A minibinder for the molybdopterin synthase sulfur carrier subunit

The binder covers a largely hydrophobic patch of β-sheet on the molybdopterin synthase sulfur carrier subunit from Candidatus Verstraetearchaeota archaeon. Loops border the patch, and helical segments contribute a lysine and an arginine.

Target sequence: MPIRVKFLAVLKPLASSPELLVDPSINSLEQLVEYLTRTQPKQFVDRFISHESRWLRPDILVFINGVDARLLGHKSAKLSDGDEVVFLPTVHGG

Starting binder, 93 residues: GELEILSAAFEAESLKEALEKAAEFLKKKGYEASVKKLDDNRYELEVDGVKLTLTDDKEDTVAKGSANDDLRLYVAYDYDSKTAYVAFEIFKN

The two are predicted to dock like this:
Amino acid sequence: MPIRVKFLAVLKPLASSPELLVDPSINSLEQLVEYLTRTQPKQFVDRFISHESRWLRPDILVFINGVDARLLGHKSAKLSDGDEVVFLPTVHGG
Amino acid sequence: GELEILSAAFEAESLKEALEKAAEFLKKKGYEASVKKLDDNRYELEVDGVKLTLTDDKEDTVAKGSANDDLRLYVAYDYDSKTAYVAFEIFKN
Repeated sequence: MPIRVKFLAVLKPLASSPELLVDPSINSLEQLVEYLTRTQPKQFVDRFISHESRWLRPDILVFINGVDARLLGHKSAKLSDGDEVVFLPTVHGG
Repeated sequence: GELEILSAAFEAESLKEALEKAAEFLKKKGYEASVKKLDDNRYELEVDGVKLTLTDDKEDTVAKGSANDDLRLYVAYDYDSKTAYVAFEIFKN
């Protein structure tokens, strides 16, 4: 089974598709984020990645099977076949 | 300081239901949580003094965050997938 990736809020219209199926040879959140950075449109990447840190913008929450990725090891959070990963940008006050 | 994160995702048929389930989740974890209807399409979620006001526009995704010195509360509801997300961050010490 693939990894199912979903983009919500402002990321949804910027992504190539609101949902993607990703090869389970990608097996960590870090690998997934690197893959998305290579494959998604520039406008998506600009909203997704912080220029300064070269990692996810700090306002983006990540849920892996409904669990916040920060509880699963952040960048090192493992991904397995059949997992669902949700990227949710937040905007304080709006 | 120590950071504790409580989070969950769950199905909900409406923004109101999403907020009620978020409050119930946090109550089960030992926090005071309540949902109040402010008017025809606005709701307030309060958790241990942190308040969020959300408008039920029935569009795409509604998401709000609010914080004080020790606590951050974030809630989102996606109308397309009928899924709610809650994160509650507690900074201890």

All structures and changes in binding described here are computed, and none has been checked by experiment.

The target's strands present L61, F63, V86 and L88, with L8 on a nearby loop, and the binder lays Y74, A76 and Y85 across them. Its first strand brings I5, S7 and A9 against target R70, D68 and G66, respectively, while binder T61 hydrogen-bonds to the backbone of target A9. Binder D60, D78 and D80 form salt bridges with target K12, and binder E89 pairs with target R70. Each variant is made from the running best, initially this design, and its mutations are kept only if predicted binding improves.

1. I5A/D80F changes the isoleucine resting against target R70 and a loop aspartate paired with target K12. Set against the running best, the variant is predicted to be far inferior. It cannot be placed reliably on the target, so its contacts are unknown. Lost packing and lost charge pairing could both contribute.

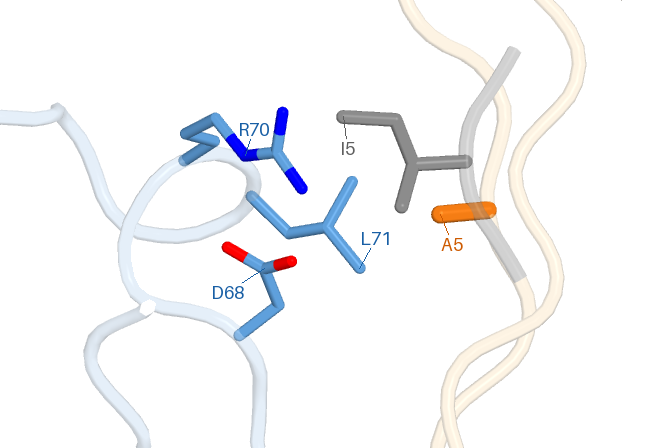
I5A beside target D68, R70 and L71, with the old side chain in gray, the new one in orange and target residues in blue. Only one of the repeated predictions is pictured each time, with dashes for its possible hydrogen bonds; the text counts only contacts that most of the models share.

2. Y85W enlarges the aromatic residue lying on target L8, F63, V86 and L88. The mutation compromises predicted affinity. Tryptophan reaches the same partners, but binder D78 loses touch with target L8, suggesting that the larger ring disturbs its neighbours without gaining anything.

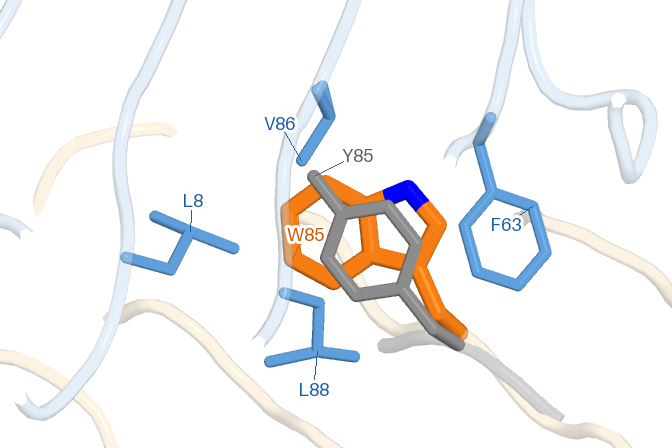
Y85W with target L8, F63, V86 and L88.

3. Y85D replaces the same tyrosine on that hydrophobic cluster with a short acid. This is expected to leave the binder far less able to bind the target. No dependable model of the complex emerges. Aspartate probably covers too little of the patch, and its charge would be costly to bury there.

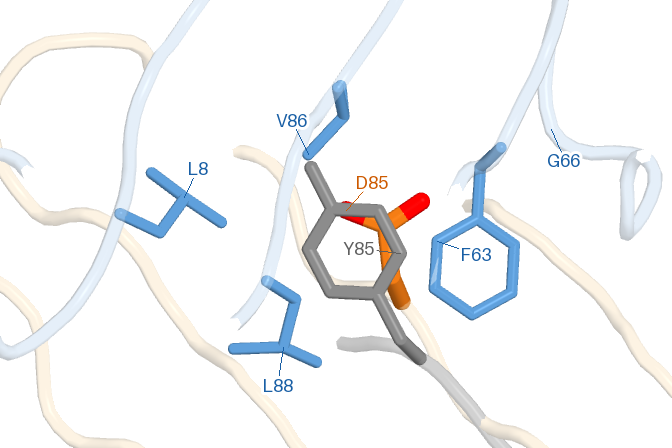
Y85D with target L8, F63, G66, V86 and L88.

4. A8L/D60S/Y85E alters an alanine that grazes target F63 and G66, an aspartate paired with target K12, and again the tyrosine on the cluster. For this binder, the combination is predicted to hinder binding severely. The bound arrangement is uncertain. An acid at position 85 may be enough to explain the loss, as with Y85D, although the other mutations could add to it.

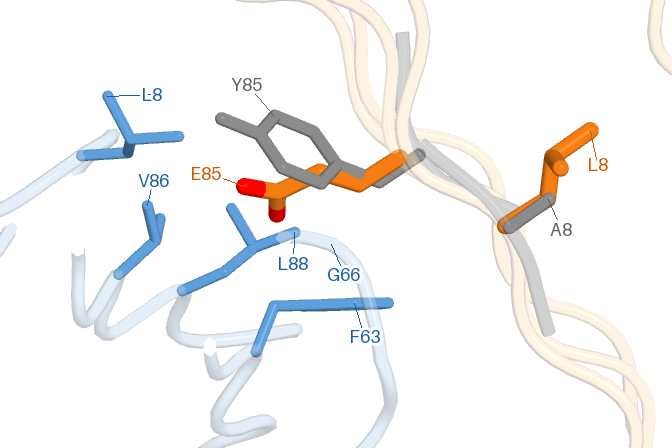
Y85E and A8L, laid onto the earlier design's pose, with target L8, F63, G66, V86 and L88.

5. I5H/A8R puts polar side chains in place of the isoleucine on target R70 and the alanine near target F63 and G66. Modelled binding deteriorates sharply. H5 hydrogen-bonds to target D68 and touches R70 and L71, while binder R8 makes only glancing contact. Elsewhere, binder D60 and K64 lose target K12 and G94, respectively. Those losses may outweigh the new hydrogen bond, but neither mutation can be singled out.

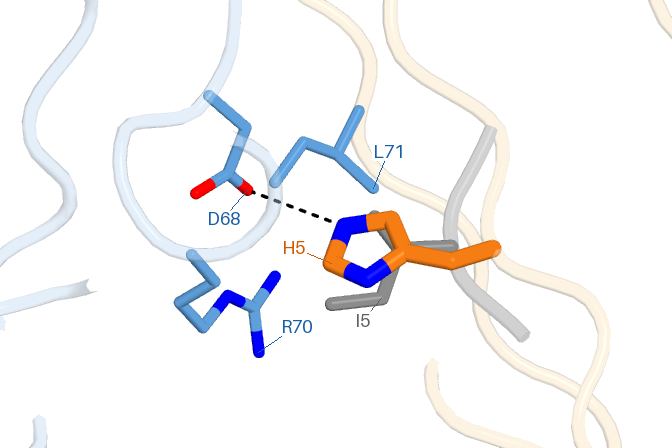
I5H with target D68, R70 and L71.

6. Y85L trades the ring on target L8, F63, V86 and L88 for a smaller aliphatic group. Compared with the running best, its computed binding is inferior. Leucine keeps target F63 and L88 but no longer reaches L8 or V86, and contacts elsewhere are both gained and lost. Hydrophobicity seems to preserve part of the fit, with tyrosine matching the patch better than either leucine or tryptophan.

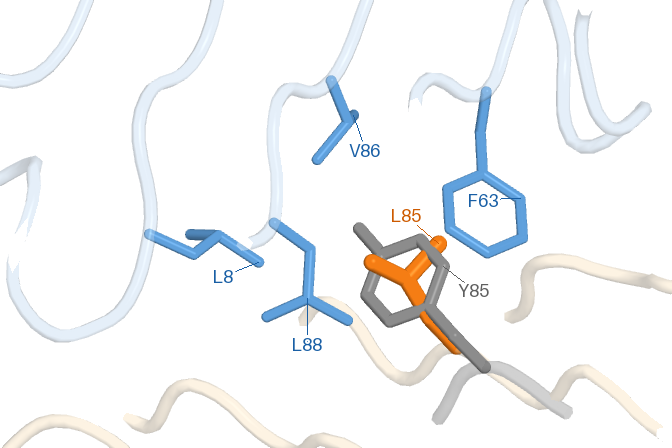
Y85L with target L8, F63, V86 and L88.

7. A63V/F91Y changes two strand residues, neither in steady contact with the target. The mutations greatly boost predicted affinity, and the variant becomes the running best. V63 now rests on target L88 and T90, whereas Y91 still has no regular partner. Binder I5 also gains target D68, and binder K64 loses target G94. Valine plausibly fills space at the edge of the hydrophobic patch, though it is not tested apart from F91Y.

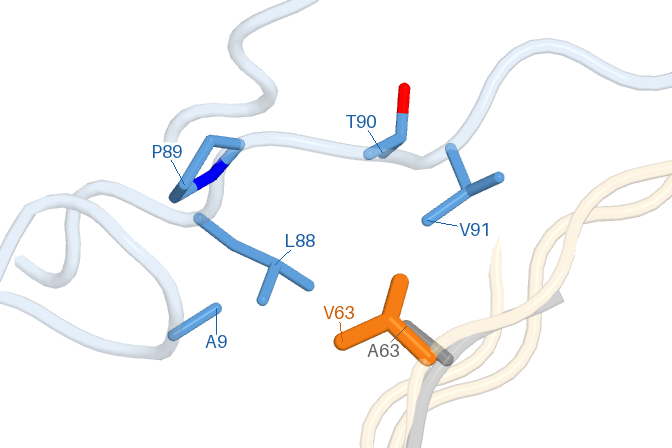
A63V with target A9, L88, P89, T90 and V91.

8. I5E/D80E replaces the isoleucine, now against target D68, R70 and L71, and lengthens an acid paired with target K12. The variant is expected to be much less able to bind. E80 keeps the salt bridge, but E5 retains only target L71, and binder R72 comes close to the like charge of target R70. Lost packing and charge repulsion, perhaps also between E5 and target D68, are likely causes, although D80E may share the blame.

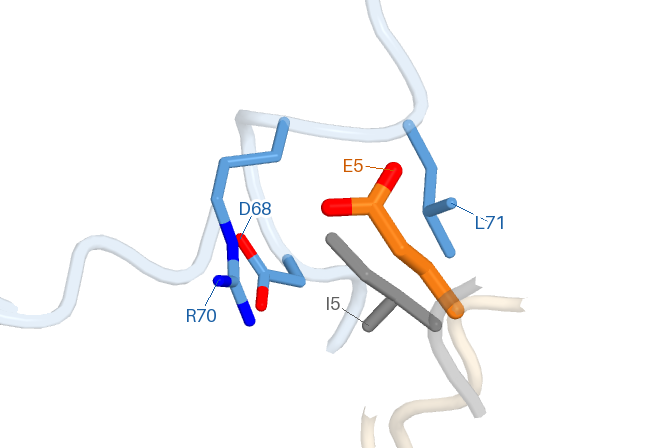
I5E with target D68, R70 and L71.

9. S7N changes the serine that touches target D68 and hydrogen-bonds to its backbone. For this binder, the mutation is predicted to be roughly binding-neutral, so serine stays. Asparagine bonds to the backbone of target G66 as well as D68, and also meets F63 and V67. The cost of desolvating a larger polar group may cancel the added contacts.

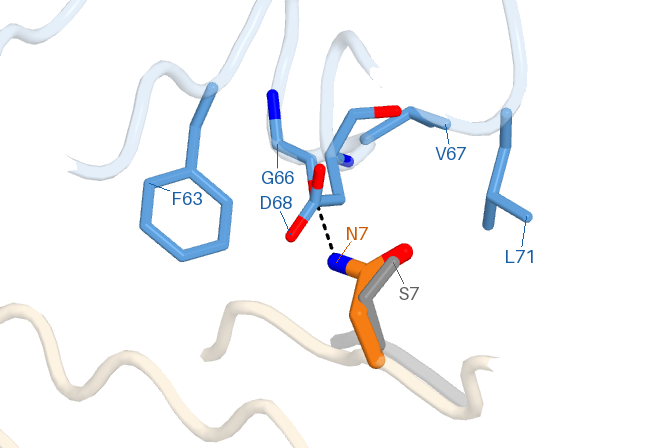
S7N with target F63, G66, V67, D68 and L71.

10. S7P substitutes proline for the same serine bonded to target D68. Predicted binding deteriorates markedly. Proline touches target D68 and L71, but the hydrogen bond is gone. Unlike serine and asparagine, it has no donor to offer, and it may also distort the binder's first strand.

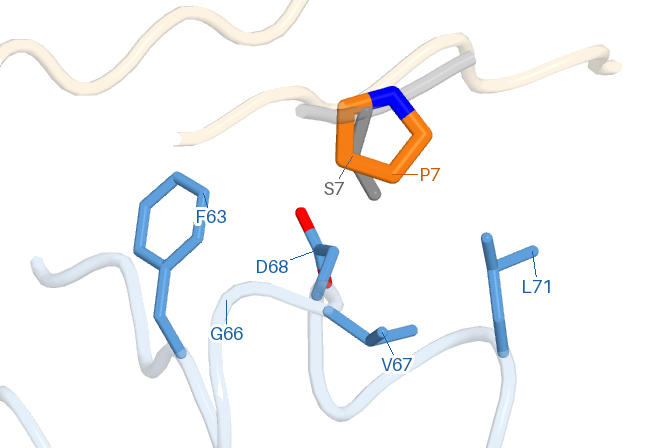
S7P with target F63, G66, V67, D68 and L71.

11. I5A/E89L trims the isoleucine on target D68, R70 and L71 and removes the acid paired with that arginine. Beside the running best, the variant's modelled binding is far inferior. A5 reaches only target L71, L89 merely brushes target D68 and R70, and binder S7 and A9 lose packing too. Both mutations loosen the hold on target R70, which probably accounts for their joint effect.

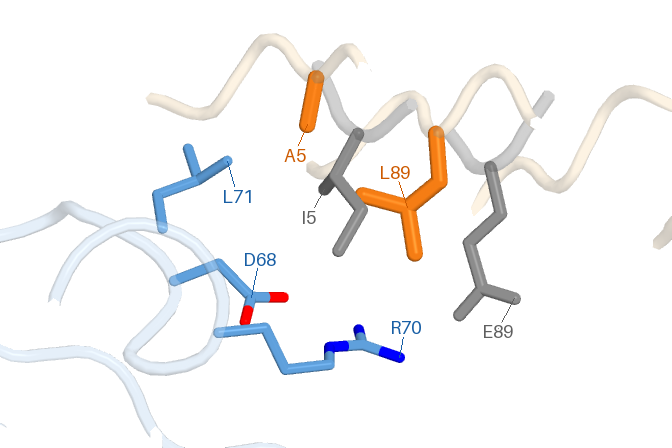
I5A and E89L with target D68, R70 and L71.

12. D57I replaces a loop aspartate that has no lasting contact with the target. The mutation boosts computed affinity and is carried forward with A63V/F91Y. Isoleucine makes no steady contact either, so the interface does not explain the gain. An effect on the loop's conformation is one possibility.

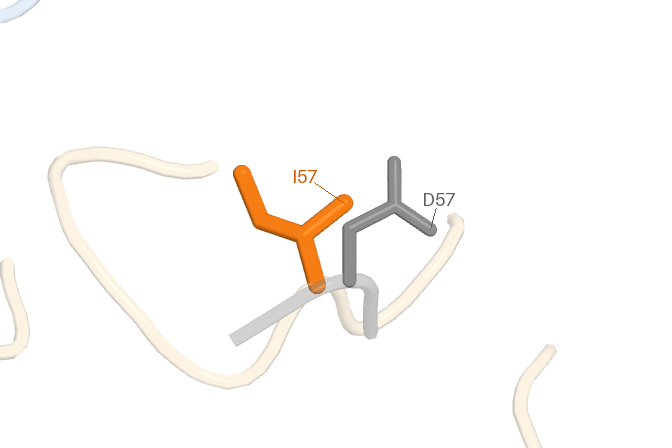
D57I, with no target residue close enough to be drawn.

13. Y74L/D80S/E89L changes the tyrosine on target L61 and T90, along with acids paired with target K12 and R70. The variant is expected to leave the binder far less able to bind. L74 keeps the tyrosine's partners, but S80 and L89 only skim the basic residues. Binder S7 and V63 also lose packing against target D68 and L88, respectively. The missing salt bridges are a plausible cause, though the smaller side chain at 74 may matter too.

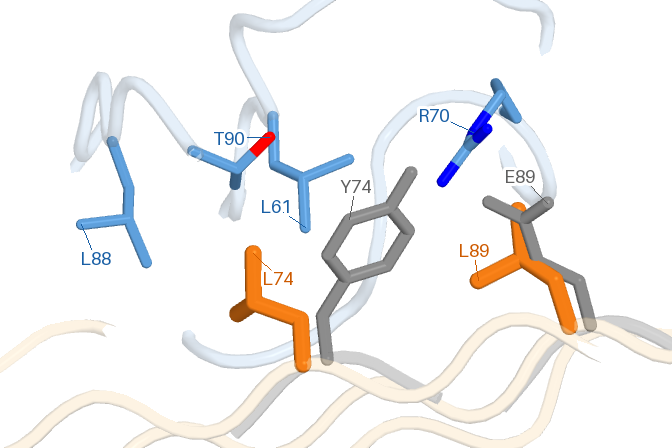
Y74L and E89L with target L61, R70, L88 and T90.

14. R42E reverses a charge on the binder's third strand, where arginine has no regular target partner. The mutation is essentially binding-neutral in the prediction and is not kept. Glutamate also stays clear of the target, which presumably explains the tolerance.

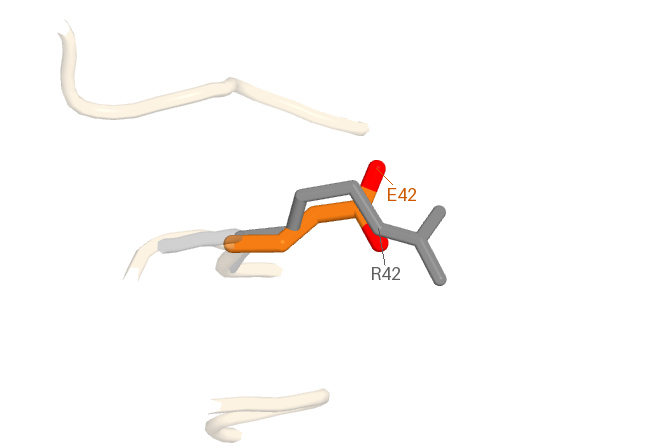
R42E, with no target residue near enough to show.

15. L3V/T61G shortens a leucine that grazes target R70 and removes the threonine side chain that touches target L8 and A9 and bonds to the latter's backbone. Computed binding deteriorates greatly. Neither new residue holds a contact, and binder V63 loses target T90. Binder D78, S81 and Y85 pick up polar contacts with target K6, hinting that the binder shifts. Losing the threonine anchor and placing flexible glycine in a strand seems the likelier cause, but L3V cannot be excluded.

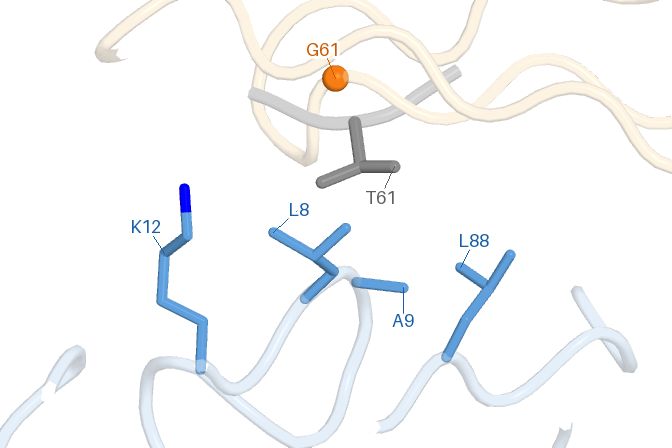
T61G with target L8, A9, K12 and L88.

16. S7N/K64E/A87V alters the serine bonded to target D68, a lysine now without a steady partner, and an alanine just within reach of target L61, F63, D68 and R70. Set against the running best, the variant is predicted to be superior and takes its place. N7 bonds to the backbone of target G66 and D68, E64 lies against target H92 and hydrogen-bonds to it, and V87 sits on target L61 and F63. Since S7N alone makes little difference, the gain may come from K64E, A87V or the combination.

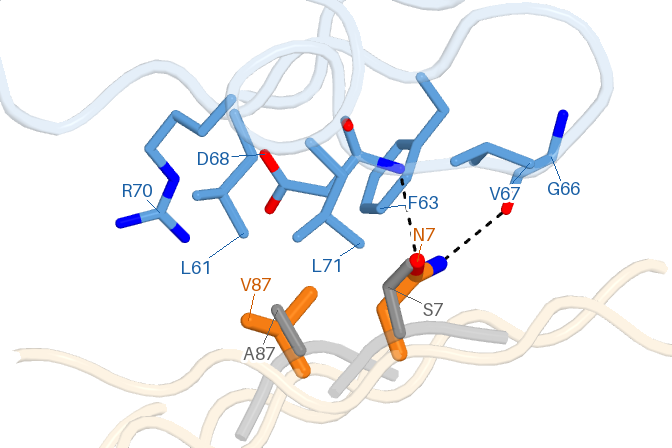
S7N and A87V with target L61, F63, G66, V67, D68, R70 and L71.

17. L26F enlarges a residue in the binder's helix that has no consistent target contact. The mutation leaves predicted affinity about the same and is not carried forward. Phenylalanine does not engage the target either, and the binder apparently accommodates the ring.

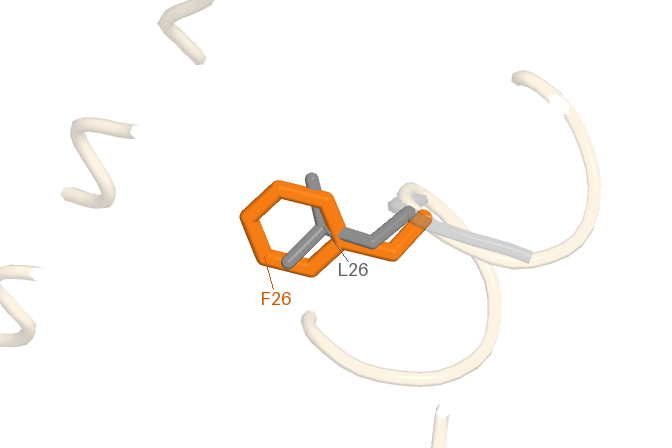
L26F, with no target residue close enough to appear.

18. I5F/A9M/E64M changes the isoleucine on target D68, R70 and L71, the alanine on target G66, and the glutamate bonded to target H92. For this binder, the combination is predicted to hinder binding greatly. F5 and M9 keep the same partners, but M64 lets go of target H92, and binder V63 loses its backbone hydrogen bond to that histidine. Release of this target loop, crowding along the binder's first strand, or both could be responsible.

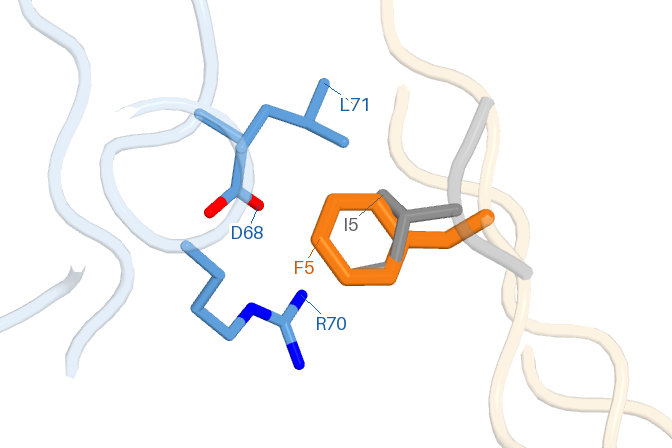
I5F with target D68, R70 and L71.

The best design overall is variant 16, which carries S7N/D57I/A63V/K64E/A87V/F91Y. Its interface is modelled with confidence, and it is predicted to bind far better than the starting design.

Final binder: GELEILNAAFEAESLKEALEKAAEFLKKKGYEASVKKLDDNRYELEVDGVKLTLTDIKEDTVVEGSANDDLRLYVAYDYDSKTAYVVFEIYKN

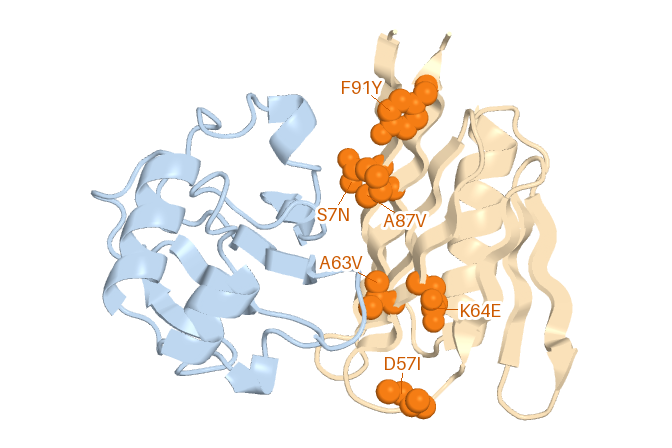
The whole final complex, with the target in pale blue, the binder in pale orange and side chains that differ from the start as orange spheres.

Against this target, the predictions favor a sheet that closely covers the hydrophobic patch. Position 85 gives the clearest evidence: tyrosine, lying on target L8, F63 and V86, does better than tryptophan or leucine and far better than aspartate. Binder Y74 and A76 extend the cover, and valines at 63 and 87, each introduced alongside other mutations, reach target L88/T90 and L61/F63. Away from the contacts, isoleucine is preferred to aspartate at 57 for reasons that remain unclear.

Around the patch, the favored binder hydrogen-bonds to the target's loops, with serine or asparagine at 7 for target D68, threonine at 61 for target A9, and glutamate at 64 for target H92. It keeps acids at 78 and 80 facing target K12, and brackets target R70 with I5 and E89. Most of these preferences rest on modelled contacts and combined mutations, so their individual weights are uncertain. The predictions argue most directly against an acid at 85 or proline at 7, and more tentatively against replacing I5, putting glycine at 61, or removing the acids that meet target K12, R70 and H92.